The target is the small subunit of exodeoxyribonuclease VII from Gammaproteobacteria: MSRDTYEANIAFIEQTVKRLERNEVSIDELETLAREFADARKFCADRLTRIESVVQATLGAEEDQSGERT

The starting binder is a 124-residue nanobody, numbered sequentially rather than by an antibody scheme: ELQLVESGGGLVQAGGSLTVSCAASGRTSGIRDMGWSRQAPGKERELVAGIQSDGSTKYADSVKGRFTISRDNAKNTLYLQMNSLKPEDTAMYYCAALQLTRYPTGDVELTLYWGQGTQVTVSG

Predicted structure:
């Protein structure tokens, strides 16, 4: 579990898909790979959800302030 | 949803042969790798055999030369031919399939599915 950033997790996902399409993944790795892939997807989804929440809170606050001034 | 159903298990004498099958149904597109694992009472599940989408196969050392994995892509069915069976081959045999799903959003999902298993018992 050395993937600590959004970019590292996206790279892992993309690289894993390429390895699977090229049949470069060992059958011995499949269970672990499926788990790590799911973890990487969750990391990225959680990161995006946090960004969306911050943006929505900021836009809501700006719209309220704008409506009050107007 | 992908579903896997094993069949063909049973009781067989040592030295005998048996074929188990795994039928995949439901959303079957994107299946890449399939394989068989087994679990004997009181032991951890172990990989027995696997087959990649290109037909490449791999076997556990304990079954190499005795077991043959194959797949019929038209029927979405996985097979395990077991020859020269030994009492230590007694186990519940589970089918597994790795599915890669691409969504129109660009999202990609990788899921490992398991069947409920079929019992193989080798006497003698």
């Amino acid at each position: 579990m050395s993937r600590d950033t959004y970019e590292a997790n996206i790279a892992f996902i993309e690289q894993t898909v390429k390895r699977l399409e090229r049949n470069e993944v060992s059958i011995d790795e499949l269970e672990t790979l499926a788990r790590e892939f799911a973890d990487a997807r969750k990391f990225c989804a959680d990161r995006l959800t946090r960004i969306e929440s911050v943006v929505q809170a900021t836009l809501g606050a700006e719209e309220d302030q704008s409506g009050e001034r107007t | 949803e992908l579903q896997l159903v094993e069949s063909g298990g049973g009781l067989v004498q040592a030295g005998g042969s048996l074929t188990v099958s795994c039928a995949a149904s439901g959303r079957t597109s994107g299946i890449r790798d399939m394989g068989w694992s087994r679990q004997a009472p009181g032991k951890e599940r172990e990989l027995v055999a696997g087959i990649q989408s290109d037909g490449s196969t791999k076997y556990a050392d304990s079954v190499k030369g005795r077991f043959t994995i194959s797949r019929d892509n038209a029927k979405n069915t996985l097979y395990l031919q077991m020859n020269s069976l030994k009492p230590e081959d007694t186990a519940m045999y589970y089918c597994a399939a790795l599915q890669l799903t691409r969504y129109p959003t660009g999202d990609v999902e990788l899921t490992l599915y398991w069947g409920q298993g079929t019992q193989v018992t080798v006497s003698g």

The site comprises two helical stretches of the target and the loop between them. The helices present hydrophobic V17, L20, L30 and F37, along with charged E21, E31 and R41, and are contacted mostly by the binder's CDR3, with help from CDR1. The target loop, including N23, V25, I27 and D28, meets CDR2 and the binder's framework residue L47. All structures and effects on binding described here are computed, not measured. Every mutation is in the binder, and each candidate is made from the best design so far.

With the starting design as the baseline, S56->G/L100->R lowers predicted affinity. Binder L100 had rested against target V17, while S56 had no stable contact. Putting a charge beside that valine is a plausible cause, but the candidate has no reliable pose and the two mutations cannot be separated.

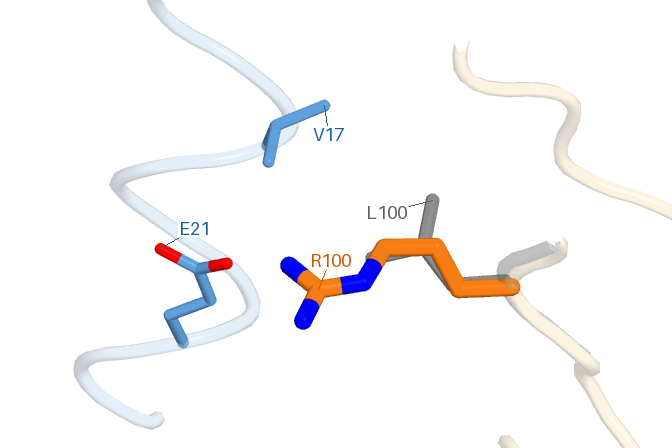
L100->R is overlaid on the earlier pose near target V17 and E21, with the old side chain gray, the new one orange and target residues blue. Here and below, any dashes link polar atoms that lie close in one sampled model; only those that persist from model to model count as bonds in the text.

Should R32->S/V108->A be made, recognition of the target is expected to deteriorate. Binder R32 had hydrogen-bonded to the backbone of target L20, and binder V108 had covered target V17 and F37. Shorter side chains may fail to reach either place, though the modelled complex is too uncertain to tell.

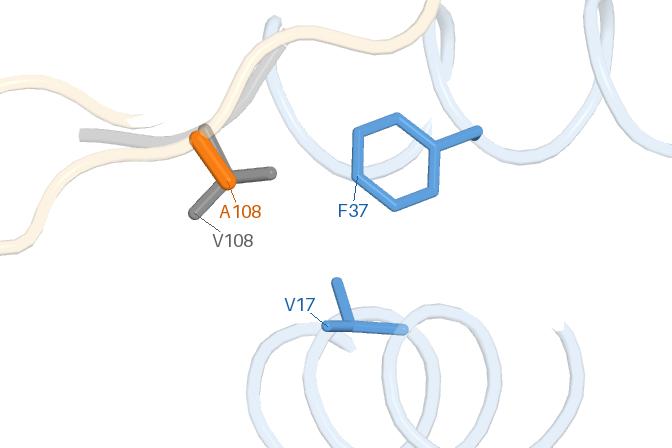
V108->A is shown with target V17 and F37.

Our model estimates that V108->I leaves binding about unchanged. Like valine, isoleucine lies against target V17 and F37 and keeps a backbone hydrogen bond to target R41. The extra carbon appears to fit without benefit, and the starting design stays.

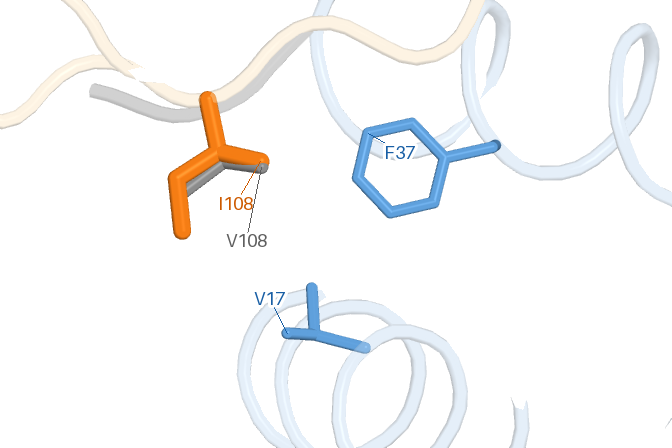
V108->I is shown beside target V17 and F37.

The K58->E/V108->P candidate is predicted to bind far more tightly, and both mutations are carried forward. Binder position 58 gives up a salt bridge with target D28, but now touches target S26 and hydrogen-bonds to the backbone of I27; a carboxylate can accept a bond from a backbone amide, which lysine cannot. Binder P108 keeps valine's contacts and adds target I13, and its ring may also stiffen CDR3. Either mutation, or both, could account for the gain.

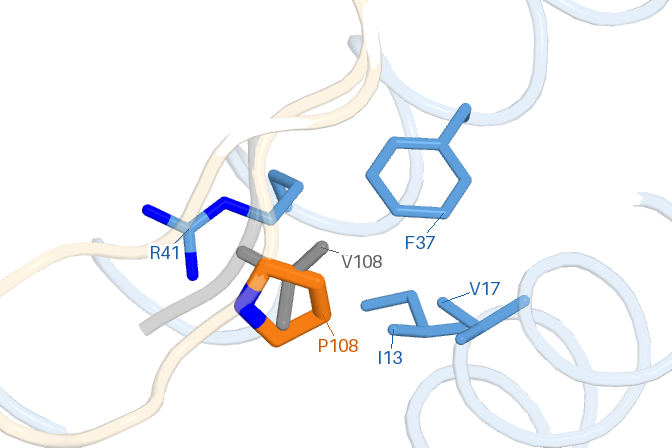
V108->P is shown among target I13, V17, F37 and R41.

Against this new baseline, Q52->R raises predicted affinity and is kept. Arginine preserves glutamine's contact with target N23 and its hydrogen bond to the V25 backbone, and also reaches target I27. New hydrogen bonds link binder R32 to the backbone of target E21 and binder E58 to target S26, so the benefit may come from a closer fit around the whole loop.

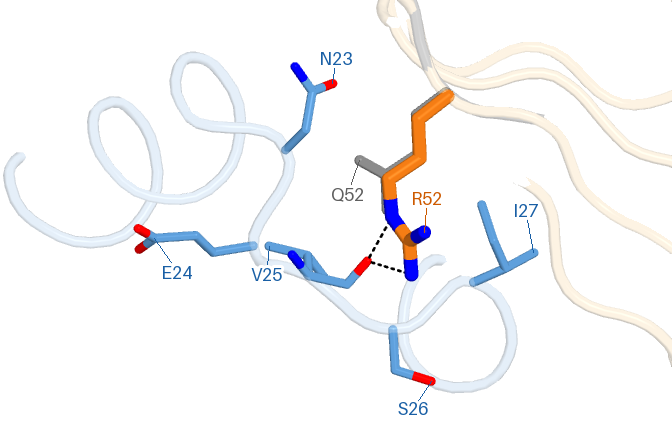
Q52->R is shown along target residues N23 to I27.

Should L98->V/L110->S be made, recognition is expected to deteriorate sharply. Both binder leucines had touched target L20, with L98 also meeting target L30 and L110 meeting target F37. No dependable pose emerges, but shrinking one leucine and making the other small and polar probably removes much of the cover over this hydrophobic patch.

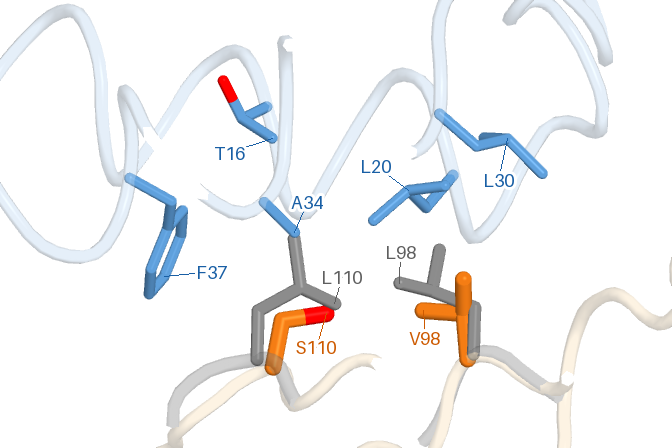
L98->V/L110->S is overlaid on the earlier pose with target T16, L20, L30, A34 and F37.

Our model estimates that L98->G makes little difference to binding, and it is not adopted. Glycine only grazes target L30, but the binder's other leucines seem to compensate: L100 picks up target L20, and L110 picks up target L30 and A34. This suggests, without proving it, that L110->S was the more damaging half of the previous pair.

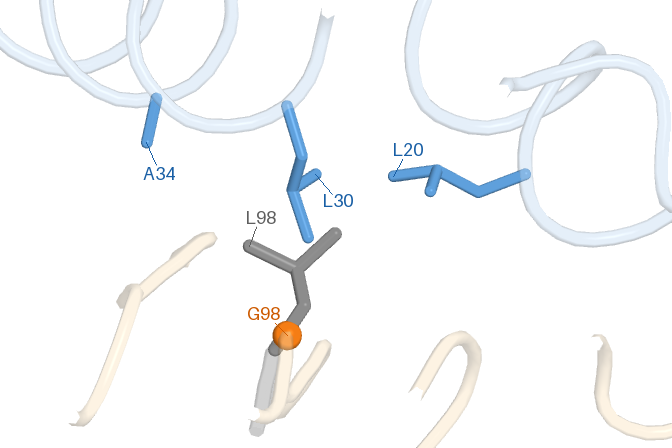
L98->G is shown with target L20, L30 and A34.

The R52->N candidate is predicted to bind less tightly than the best design so far. Asparagine still touches target N23 but loses target I27 and the hydrogen bond to the V25 backbone, while binder R32 loses its bond to target E21. A short polar side chain may be left at the interface without a good partner.

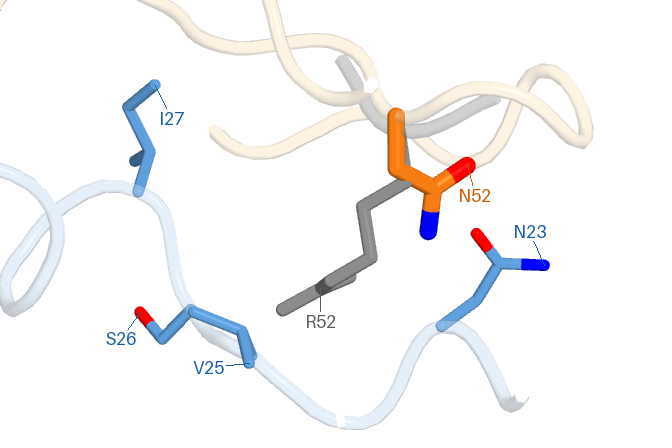
R52->N is shown with target N23, V25, S26 and I27.

Relative to the best design so far, S53->T keeps predicted affinity at baseline. Both side chains carry a hydroxyl, and the hydrogen bond to target N23 survives, which probably explains the tie. Serine is retained.

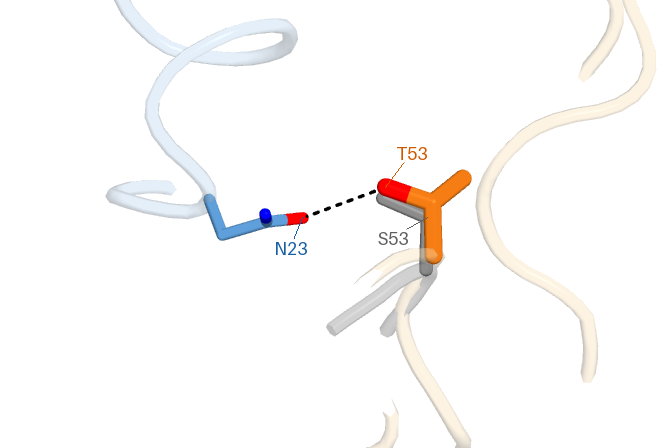
S53->T is shown next to target N23.

Should P108->D be made, recognition is expected to worsen. Proline had nestled against target I13, V17 and F37 and made a backbone hydrogen bond to R41, whereas aspartate only brushes the last three. A charge held so close to the backbone may suit this hydrophobic surface poorly, even with the target's arginine nearby.

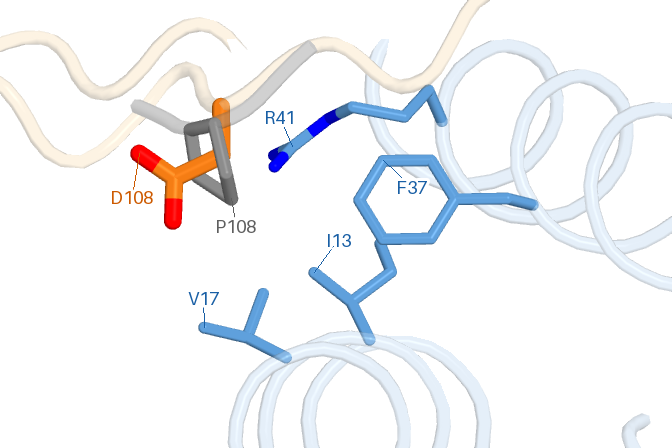
P108->D is shown with target I13, V17, F37 and R41.

Our model estimates that L98->R greatly diminishes binding. Leucine had sat against target L20 and L30, and the new complex cannot be placed with confidence. Since glycine is tolerated here, the likely problem is burying a bulky, charged group rather than losing the leucine. A position can be dispensable and still restrict what goes in it.

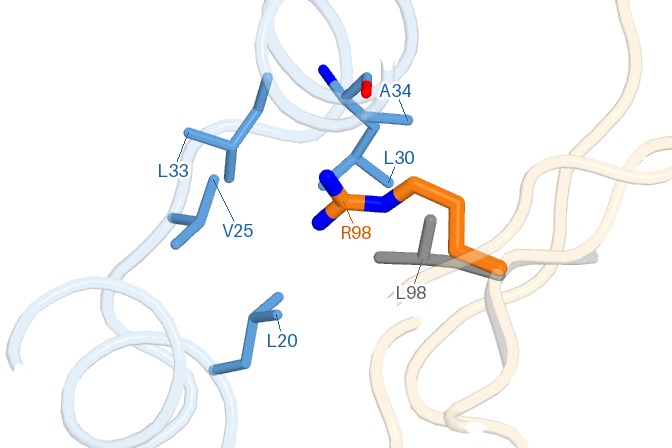
L98->R is overlaid on the earlier pose among target L20, V25, L30, L33 and A34.

The S53->I/R102->L candidate is predicted to bind far less tightly. Binder S53 had hydrogen-bonded to target N23, and binder R102 had formed a salt bridge with target E21. Hydrocarbon side chains can do neither, and neither replacement finds a lasting contact. How the loss divides between the two is unknown.

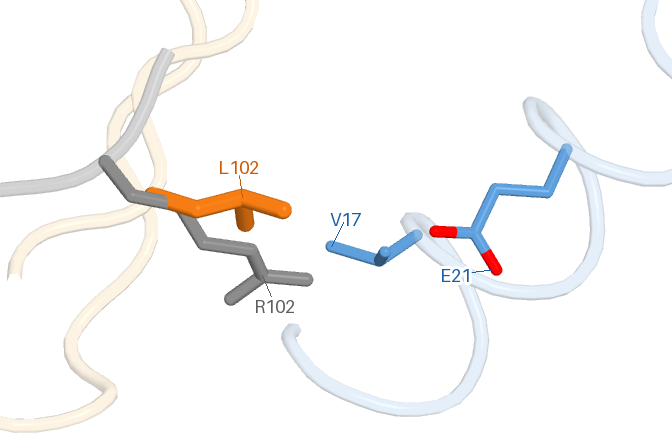
R102->L is shown with target V17 and E21.

With the best design so far as the baseline, E109->Y lowers predicted affinity. Tyrosine lies against target R41, where glutamate had made a salt bridge. Aromatic rings often sit well against arginine, but here that contact seems a poor substitute for the opposite charge.

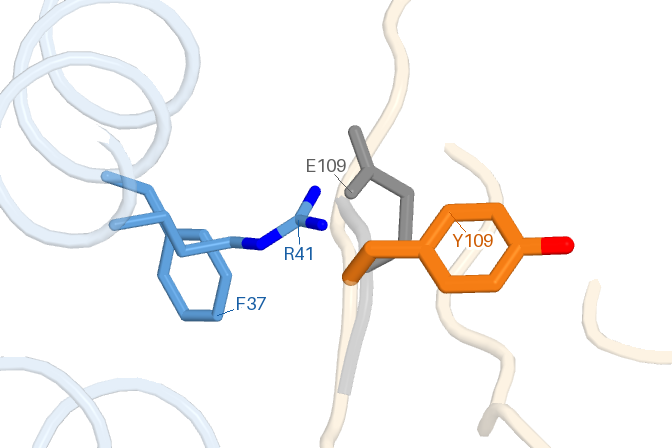
E109->Y is shown beside target F37 and R41.

Should D33->V be made, recognition is expected to improve, so this becomes the best design so far. Aspartate had pressed a charge against hydrophobic target I27 and L30; valine touches only L30 but is probably easier to bury. Binder L110 gains target L33, binder L112 gains target L30, and binder R32 now leans on target L20. Meanwhile binder R52 leaves target I27 and binder L98 leaves target L20, so the packing is partly redistributed.

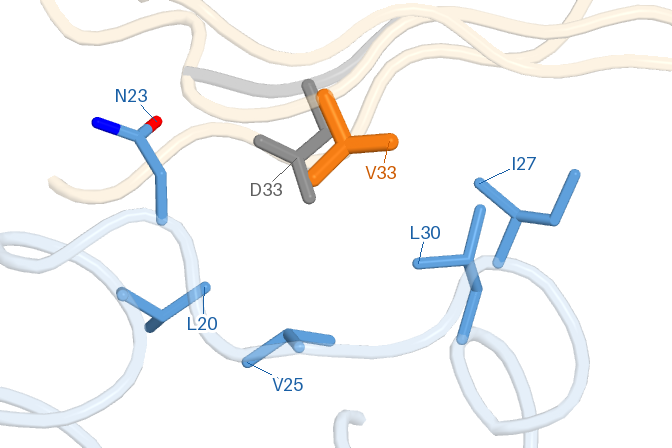
D33->V is shown with target L20, N23, V25, I27 and L30.

Our model estimates that V33->I leaves binding much as it is. Isoleucine keeps target L30 and adds V25, while binder R32 loses its hydrogen bond to the backbone of target E21. Either branched hydrophobic residue seems to serve, and valine stays.

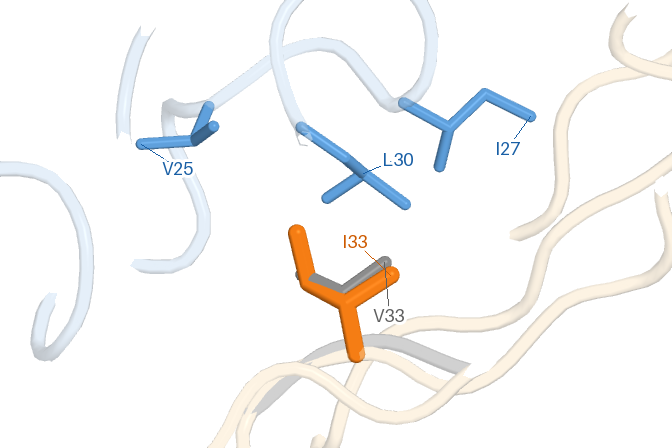
V33->I is shown with target V25, I27 and L30.

The P108->E candidate is predicted to bind about as tightly as the best design so far, and proline is retained. Glutamate loses target V17 but keeps F37 and the backbone hydrogen bond to R41. Being longer than aspartate, it may hold its charge clear of the hydrophobic surface, although the two were tried with different residues at binder position 33.

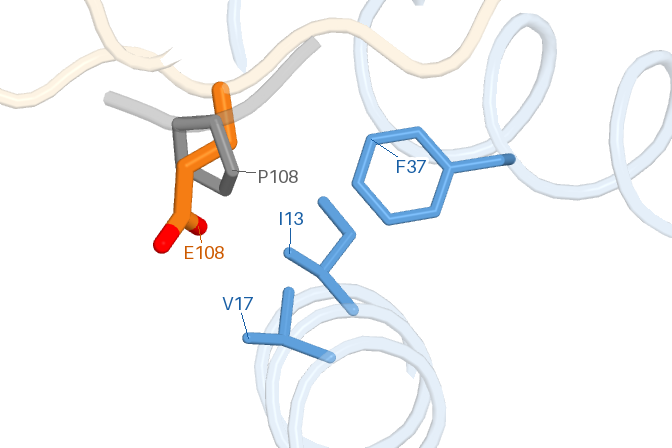
P108->E is shown with target I13, V17 and F37.

Compared with the best design so far, R52->L keeps predicted affinity at baseline and is not adopted. Leucine maintains contact with target N23 but loses the hydrogen bond to the V25 backbone. That bond therefore looks dispensable, at least alongside binder V33, and its loss alone is a doubtful explanation for the asparagine result. The contacts do not fully explain the ranking at this position.

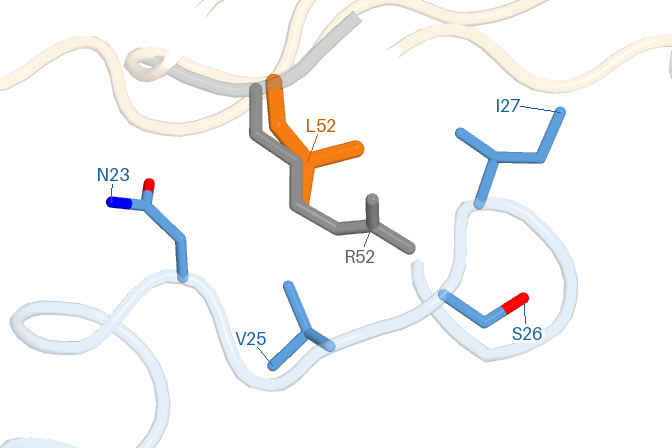
R52->L is shown with target N23, V25, S26 and I27.

The best design overall carries D33->V/Q52->R/K58->E/V108->P, has a confidently modelled interface, and is predicted to bind far better than the start: ELQLVESGGGLVQAGGSLTVSCAASGRTSGIRVMGWSRQAPGKERELVAGIRSDGSTEYADSVKGRFTISRDNAKNTLYLQMNSLKPEDTAMYYCAALQLTRYPTGDPELTLYWGQGTQVTVSG

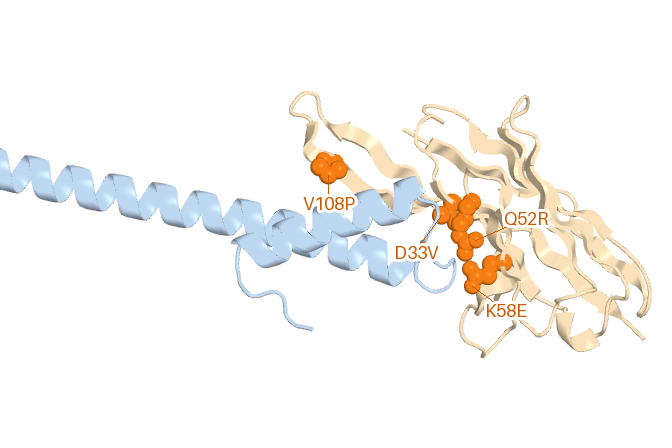
The final complex is shown with the target pale blue, the binder pale orange and the side chains that differ from the start as orange spheres.

The predictions favor a binder that covers the target's helices with hydrophobic side chains. That means valine or isoleucine at binder position 33 against target L30, and probably leucine at 110 against target L20, L33 and F37 and at 100 against target V17, though both leucines were changed only in paired mutations. At binder position 108, proline fits against target V17 and F37 with a backbone hydrogen bond to R41, and glutamate does about as well. Binder position 98 accepts leucine or glycine.

Around that patch, the predictions favor mostly polar partners: binder E58 for target S26 and the I27 backbone, a hydroxyl at binder position 53 for target N23, binder R102 for target E21, and binder E109 near target R41. Support for E58, R102 and the need for that hydroxyl comes from paired mutations. At binder position 52, arginine or leucine suits the target loop. The things to avoid are aspartate at binder positions 33 or 108, arginine at 98, glutamine or asparagine at 52, tyrosine at 109, and removing the polar contacts at 53 and 102 together.